The target was a heavy-metal-associated domain-containing protein from Anaerotruncus.

Target sequence: MSRESAYFIVRNLDGKHDLKELKQKLDTLRGVSSVSVNTQNHLVSVDYDSSGVTYDRIEHRLNRLGYEIAADASNIQTQ

Starting antibody Fv, numbered sequentially along each chain: VH: QVQLQQSGAELMKPGASVKISCKATGYTFINSYIAWVKQRPGHGLEWIGEIKIVSGKTNYNEKFKGKATFTADTSSNTAYMQLSSLTSEDSAVYYCARRGVFPSPLDYWGQGTTLTVSS VL: DIQMTQTTSSLSASLGDRVTISCRASQDIEEVLNWYQQKPDGTVKLLIYYASKLQSGVPSRFSGSGSGTDYSLTISNLEQEDIATYFCQQRALPPFTFGGGTKLEIK

Co-folded model of the target and the binder:
């Protein structure tokens, strides 16, 4: 099992509605284990098993739900 | 400008090993993946696998496990693929390609490296 | 593994034509599909990602469509520089497989 995390900076997050919708819609992807939303930081965090679902599929699902991804924080190296 | 420069053509004997390099310029290398792709006439394109540069974590196509090994050197912005126990089936053009993190398709490709394995 | 099929291996068309290249997946890939162009000299470029999104710098005469298992790349107003082989690739489930390619030639 290949545990991974993806961190998306998403425009137009609206708080309570977005958390419920994102959890419901992303949890249908086999391999997603948790979803969290931080509206203050515009952050959607997804933990997943990369053997069951891909980063690309998660990213596209966000696009299909109408979320505009501005950046990806998953690979940012701290200096 | 993003550029991936691959090492030159190789002529090898069966049973040997070869290491193909892919030097990245024009972007922040550590914030990406490098994918490797094999092209043989009559067999199209095959995804060999990918390496996440920041962590060194690899994802291999099962068909190429034990054949291909990926490494990266962040000090020289260079990714490597080693092919072991060469056979004539390994004769192909090999590409490296950048997989961006957002969006994640293979958006920039190297020029290709021709490997010929002759008995 | 997900098999990607491009049933047309070679296509011949005239300048100015509209051509459509098909790609079929062996199972639903939810539009997680890319199109690549390989020129005769071997250089490869990304054209389309997520089935329909145009990569920056690619002429607008290229477009992509499809859903589920059936996808297509359309080139309108065909130009000489469009002589190439076109590949689809799915990234819905590893291994990330390619179609067999469609070679486009100008009559």

All structures and binding outcomes here came from computational prediction, not from laboratory measurement.

The first trial combined H:F102M and L:Y50T, and was predicted to underperform the starting design, which remained the incumbent, or best design so far. (H: and L: mark the binder's heavy and light chains; unprefixed residues belong to the target.) H:F102, in CDR-H3, had packed against E59, I69 and D72. L:Y50, in CDR-L2, had rested on E59 and H60 while hydrogen-bonding to E59 and the backbone of D56. The variant could not be placed reliably on the target. Removing both aromatic rings may have cost too much contact, but neither edit could be blamed individually.

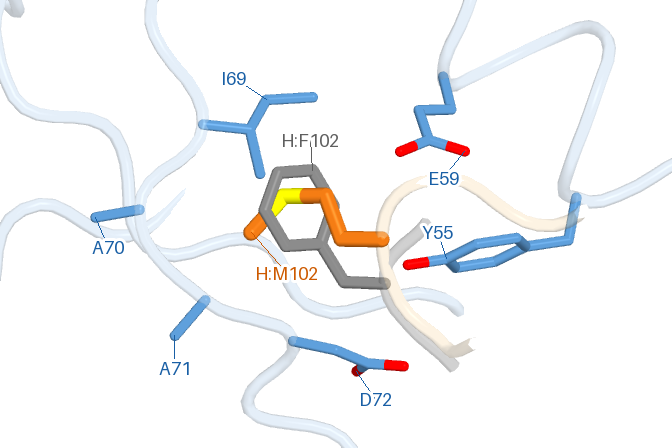
H:F102M near target Y55, E59, I69 and D72, with the old side chain in gray, the new one in orange and target residues in blue. Here and below, any dashes link polar atoms that lie close in one sampled model; only those that persist from model to model count as bonds in the text.

Introducing H:S32K into the binder decreased its predicted affinity. The serine, in CDR-H1, had only grazed N75, and with lysine the binding arrangement became uncertain. So faint an original contact did little to explain the loss.

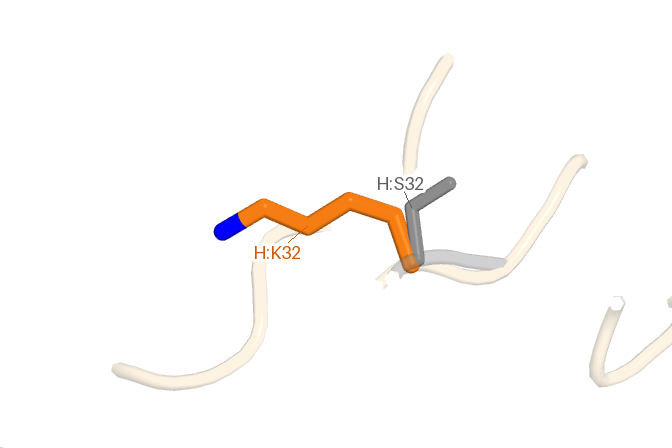
H:S32K laid onto the earlier design's pose, with no target residue close enough to be drawn.

The next trial made the edit L:V32Y, and modelled binding was impaired. This CDR-L1 valine had sat against D56, R57 and H60 on a target helix. No dependable pose emerged for the tyrosine, whose ring was perhaps too large for a space that suited a compact side chain.

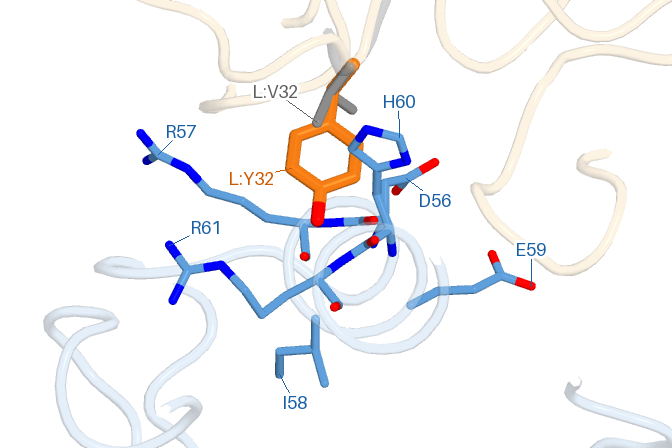
L:V32Y laid onto the earlier design's pose, beside target D56, R57, H60 and their neighbours.

Against the incumbent, L:Y50D with L:F96W likely lost on binding. The pair replaced the hydrogen-bonding tyrosine and enlarged the CDR-L3 ring that had packed on T54, leaving no trustworthy complex to inspect. Aspartate could have been repelled by D56 and E59, or tryptophan could have crowded T54; the trial did not separate these possibilities.

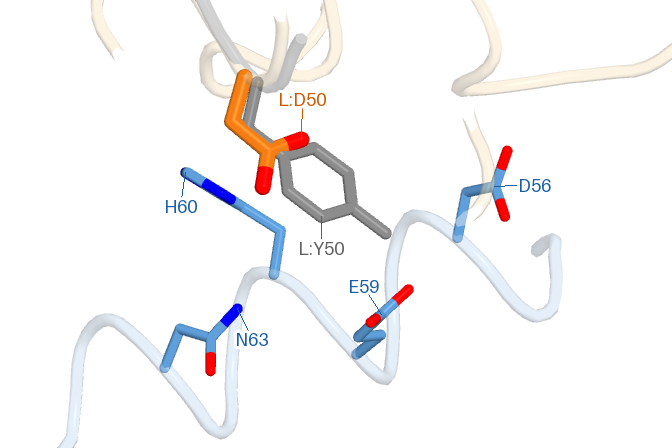
L:Y50D beside target D56, E59, H60 and N63.

H:I30Y weakened predicted affinity. The isoleucine, in CDR-H1, had just brushed N75, and the tyrosine variant had no well-defined placement. The contacts offered no clear cause.

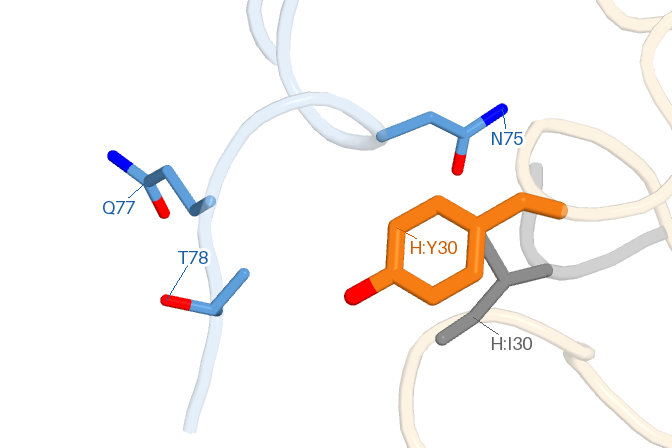
H:I30Y near target N75, Q77 and T78.

The variant carrying H:S104R was predicted to outperform the incumbent, and replaced it. In CDR-H3, the serine had packed on Y55 and hydrogen-bonded to D56. Arginine kept the Y55 packing and traded the hydrogen bond for a salt bridge to D72. Meanwhile H:R99 gained a salt bridge to D56, and L:V32 lost its packing on H60. A long, positive side chain plausibly suited this acidic part of the target.

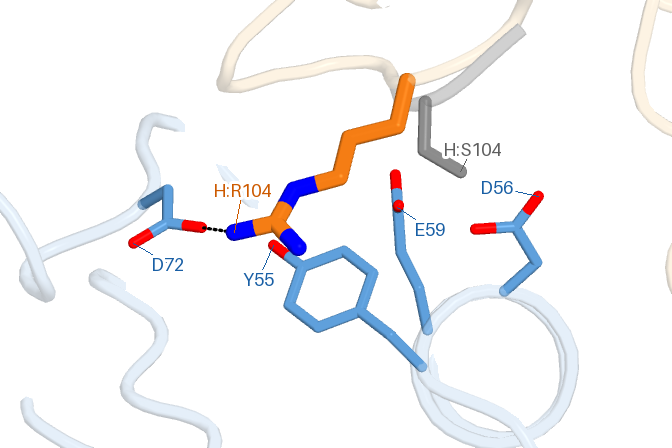
H:S104R among target Y55, D56, E59 and D72.

Introducing H:T58I and H:R104M together sharply decreased predicted affinity. H:T58, in CDR-H2, had made no lasting target contact, whereas H:R104 had engaged Y55 and D72. The variant's pose was unresolved. Methionine offered length without charge, making it the more obvious suspect, although an indirect effect of H:T58I could not be excluded.

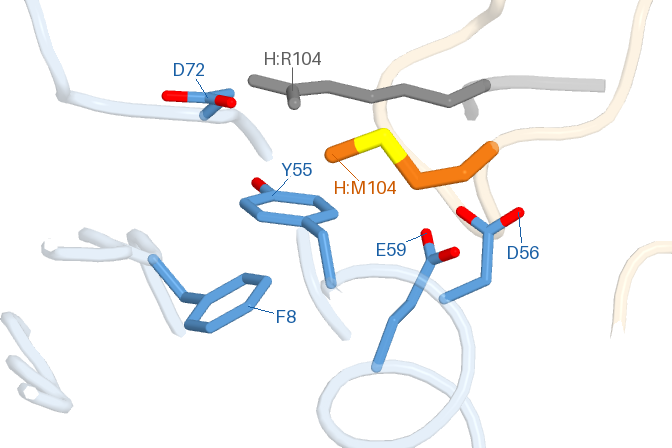
H:R104M near target F8, Y55, D56, E59 and D72.

The binder was next changed by L:Y50S alone, with an expected impairment of binding. Tyrosine had packed along D56, E59 and H60 and hydrogen-bonded to E59 and the D56 backbone; serine merely skimmed H60. New contacts elsewhere did not compensate: a salt bridge from H:K52 to E4, a hydrogen bond from H:R104 to Y55, and a backbone hydrogen bond between L:E30 and H60. Serine has a hydroxyl too, so the result suggested that the ring's surface and reach mattered, consistent with the earlier threonine and aspartate variants.

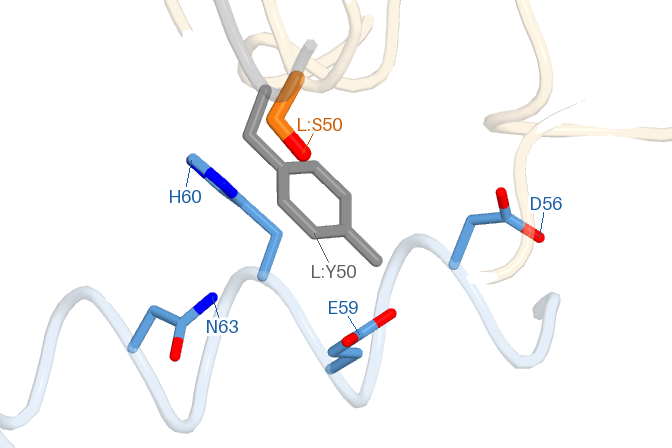
L:Y50S beside target D56, E59, H60 and N63.

Against the incumbent, H:K57D with H:R99Y likely lost on binding by a wide margin. H:K57, in CDR-H2, had packed on M1 and formed a salt bridge with E4, while H:R99, in CDR-H3, had paired with D56. No credible pose remained. Both edits removed a positive charge facing an acid, and one substituted a negative charge, so poorer charge matching was a reasonable reading of their joint effect.

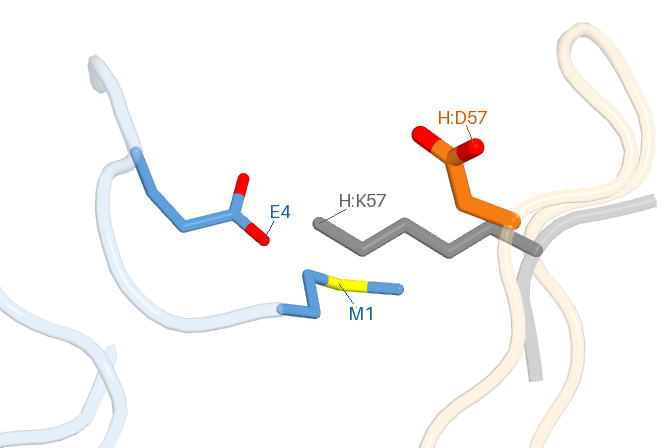
H:K57D near target M1 and E4.

H:F102V together with L:E30D improved predicted affinity, and both were carried forward. The phenylalanine had spread across E59, I69, A70, A71 and D72, while valine packed only on D72. In CDR-L1, aspartate preserved the glutamate's packing on R57 and salt bridges to R57 and R61, and added one to R64. H:N31 also gained a hydrogen bond to N75, and L:E31 lost its packing on H60. The shorter acid may have fitted the arginine cluster better, but neither edit was tested alone.

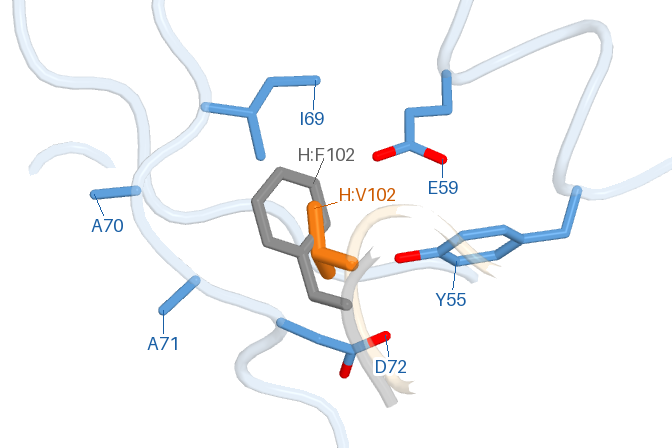
H:F102V near target Y55, E59, I69, A70, A71 and D72.

With L:P94T, the binder was predicted to outperform the incumbent, and the edit was kept. The CDR-L3 proline had lightly touched S50 and T54, and threonine only grazed T54. The gains lay elsewhere: L:A92 made a backbone hydrogen bond to T54, L:R91 packed on D56 and H:V102 on A71, although the bond from H:N31 to N75 disappeared. Releasing proline's backbone constraint may have let the loop settle better.

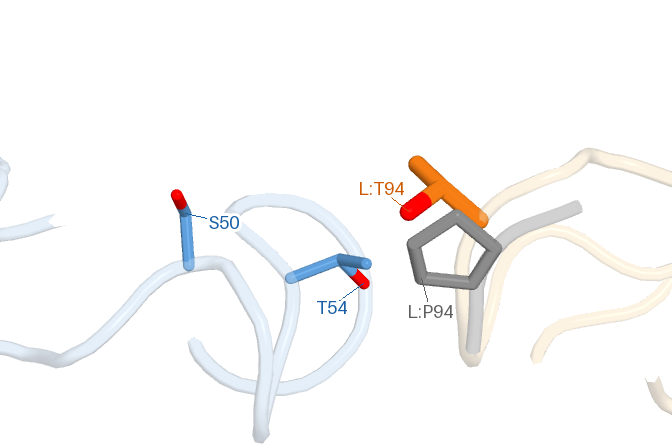
L:P94T near target S50 and T54.

Introducing L:T94L at the same position increased predicted affinity again, giving a new incumbent. Leucine made glancing contact with S50 as well as T54. Its longer nonpolar side chain might have covered this target loop better while retaining the freedom gained by removing proline, but the contacts changed too little to establish that.

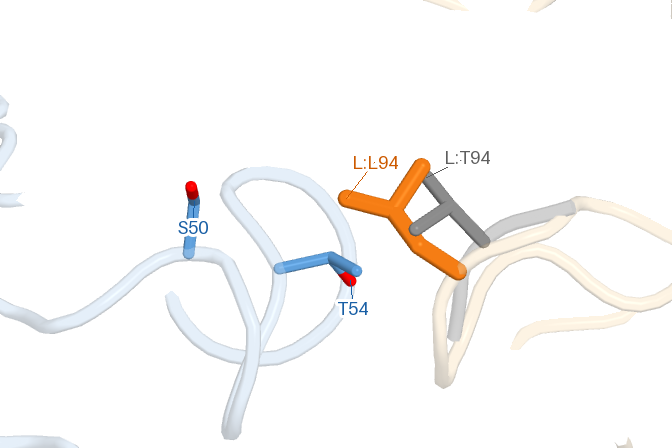
L:T94L near target S50 and T54.

The edit H:Y33S had essentially no net effect on modelled binding and was not retained. Neither tyrosine nor serine at this CDR-H1 position contacted the target consistently, which fitted the indifference to losing a large ring.

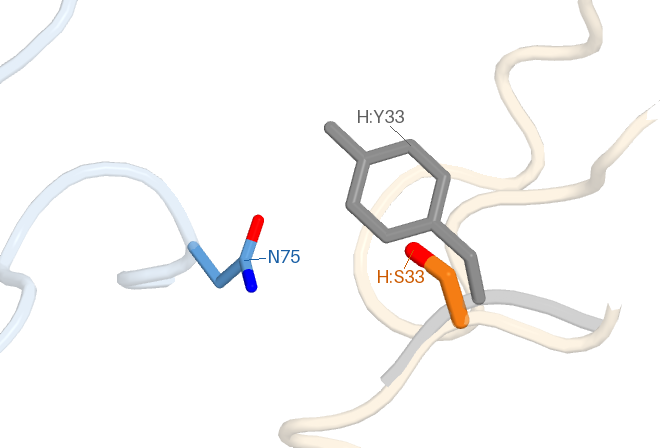
H:Y33S with target N75 nearby.

Against the incumbent, H:P103H likely tied on binding, so the proline stayed. It had made only marginal contact with E59 from CDR-H3. Histidine hydrogen-bonded to E59 through both backbone and side chain, but the salt bridge from H:R99 to D56 was lost. Gain and loss may have cancelled.

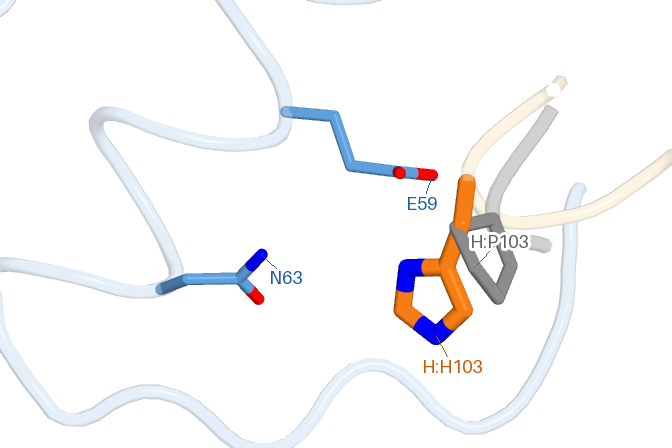
H:P103H beside target E59 and N63.

L:Q55E improved predicted affinity and was adopted. Neither residue at this CDR-L2 position held a steady contact with the target. H:V102 gained packing on target Y55, while the salt bridges from H:R99 to D56 and from H:R104 to D72 both vanished. These changes did not readily explain the improvement, which was presumably indirect.

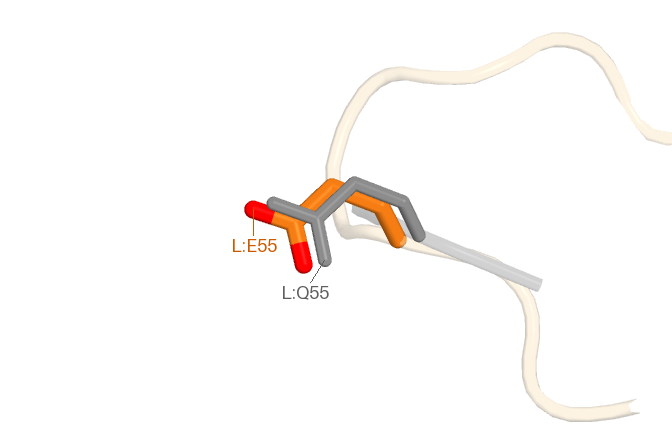
L:Q55E, with no target residue close enough to be drawn.

That variant was the best overall, carrying H:F102V, H:S104R, L:E30D, L:P94L and L:Q55E. It was predicted to bind far better than the starting design, with a confidently modelled interface.

Final design: VH: QVQLQQSGAELMKPGASVKISCKATGYTFINSYIAWVKQRPGHGLEWIGEIKIVSGKTNYNEKFKGKATFTADTSSNTAYMQLSSLTSEDSAVYYCARRGVVPRPLDYWGQGTTLTVSS VL: DIQMTQTTSSLSASLGDRVTISCRASQDIDEVLNWYQQKPDGTVKLLIYYASKLESGVPSRFSGSGSGTDYSLTISNLEQEDIATYFCQQRALLPFTFGGGTKLEIK

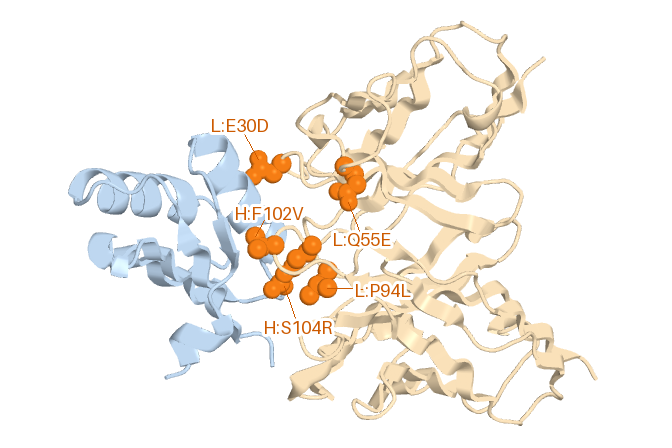
The whole final complex, with the target in pale blue, the binder in pale orange and side chains that differ from the start as orange spheres.

The predictions favored a binder that matched the charges along the target's Y55–R64 helix and packed closely against it. On the basic side, that meant an acid at L:30 facing R57, R61 and R64, with L:E31 hydrogen-bonding to H60. On the acidic side, it meant positive residues, with L:R91 pairing with D56 and H:K57 with E4 on a target strand. Arginine was also preferred at H:104, against Y55, though its salt bridge to D72 did not persist.

Between these charges, the models favored tyrosine at L:50 for both packing and hydrogen bonds, and a compact valine at L:32. Valines at H:101 and H:102 covered D72, the latter also reaching Y55, E59 and A71. CDR-L3 held the target's S50–T54 loop through backbone hydrogen bonds from L:R91 and L:A92 and packing from L:L93, L:L94 and L:F96, with leucine the best residue tried at L:94. Away from the contacts, glutamate was favored at L:55.

The predictions argued against shrinking L:Y50, adding bulk at L:32, and placing tyrosine at H:30 or lysine at H:32. On the evidence of paired edits only, they also discouraged stripping positive charge from heavy-chain positions facing the target's acids.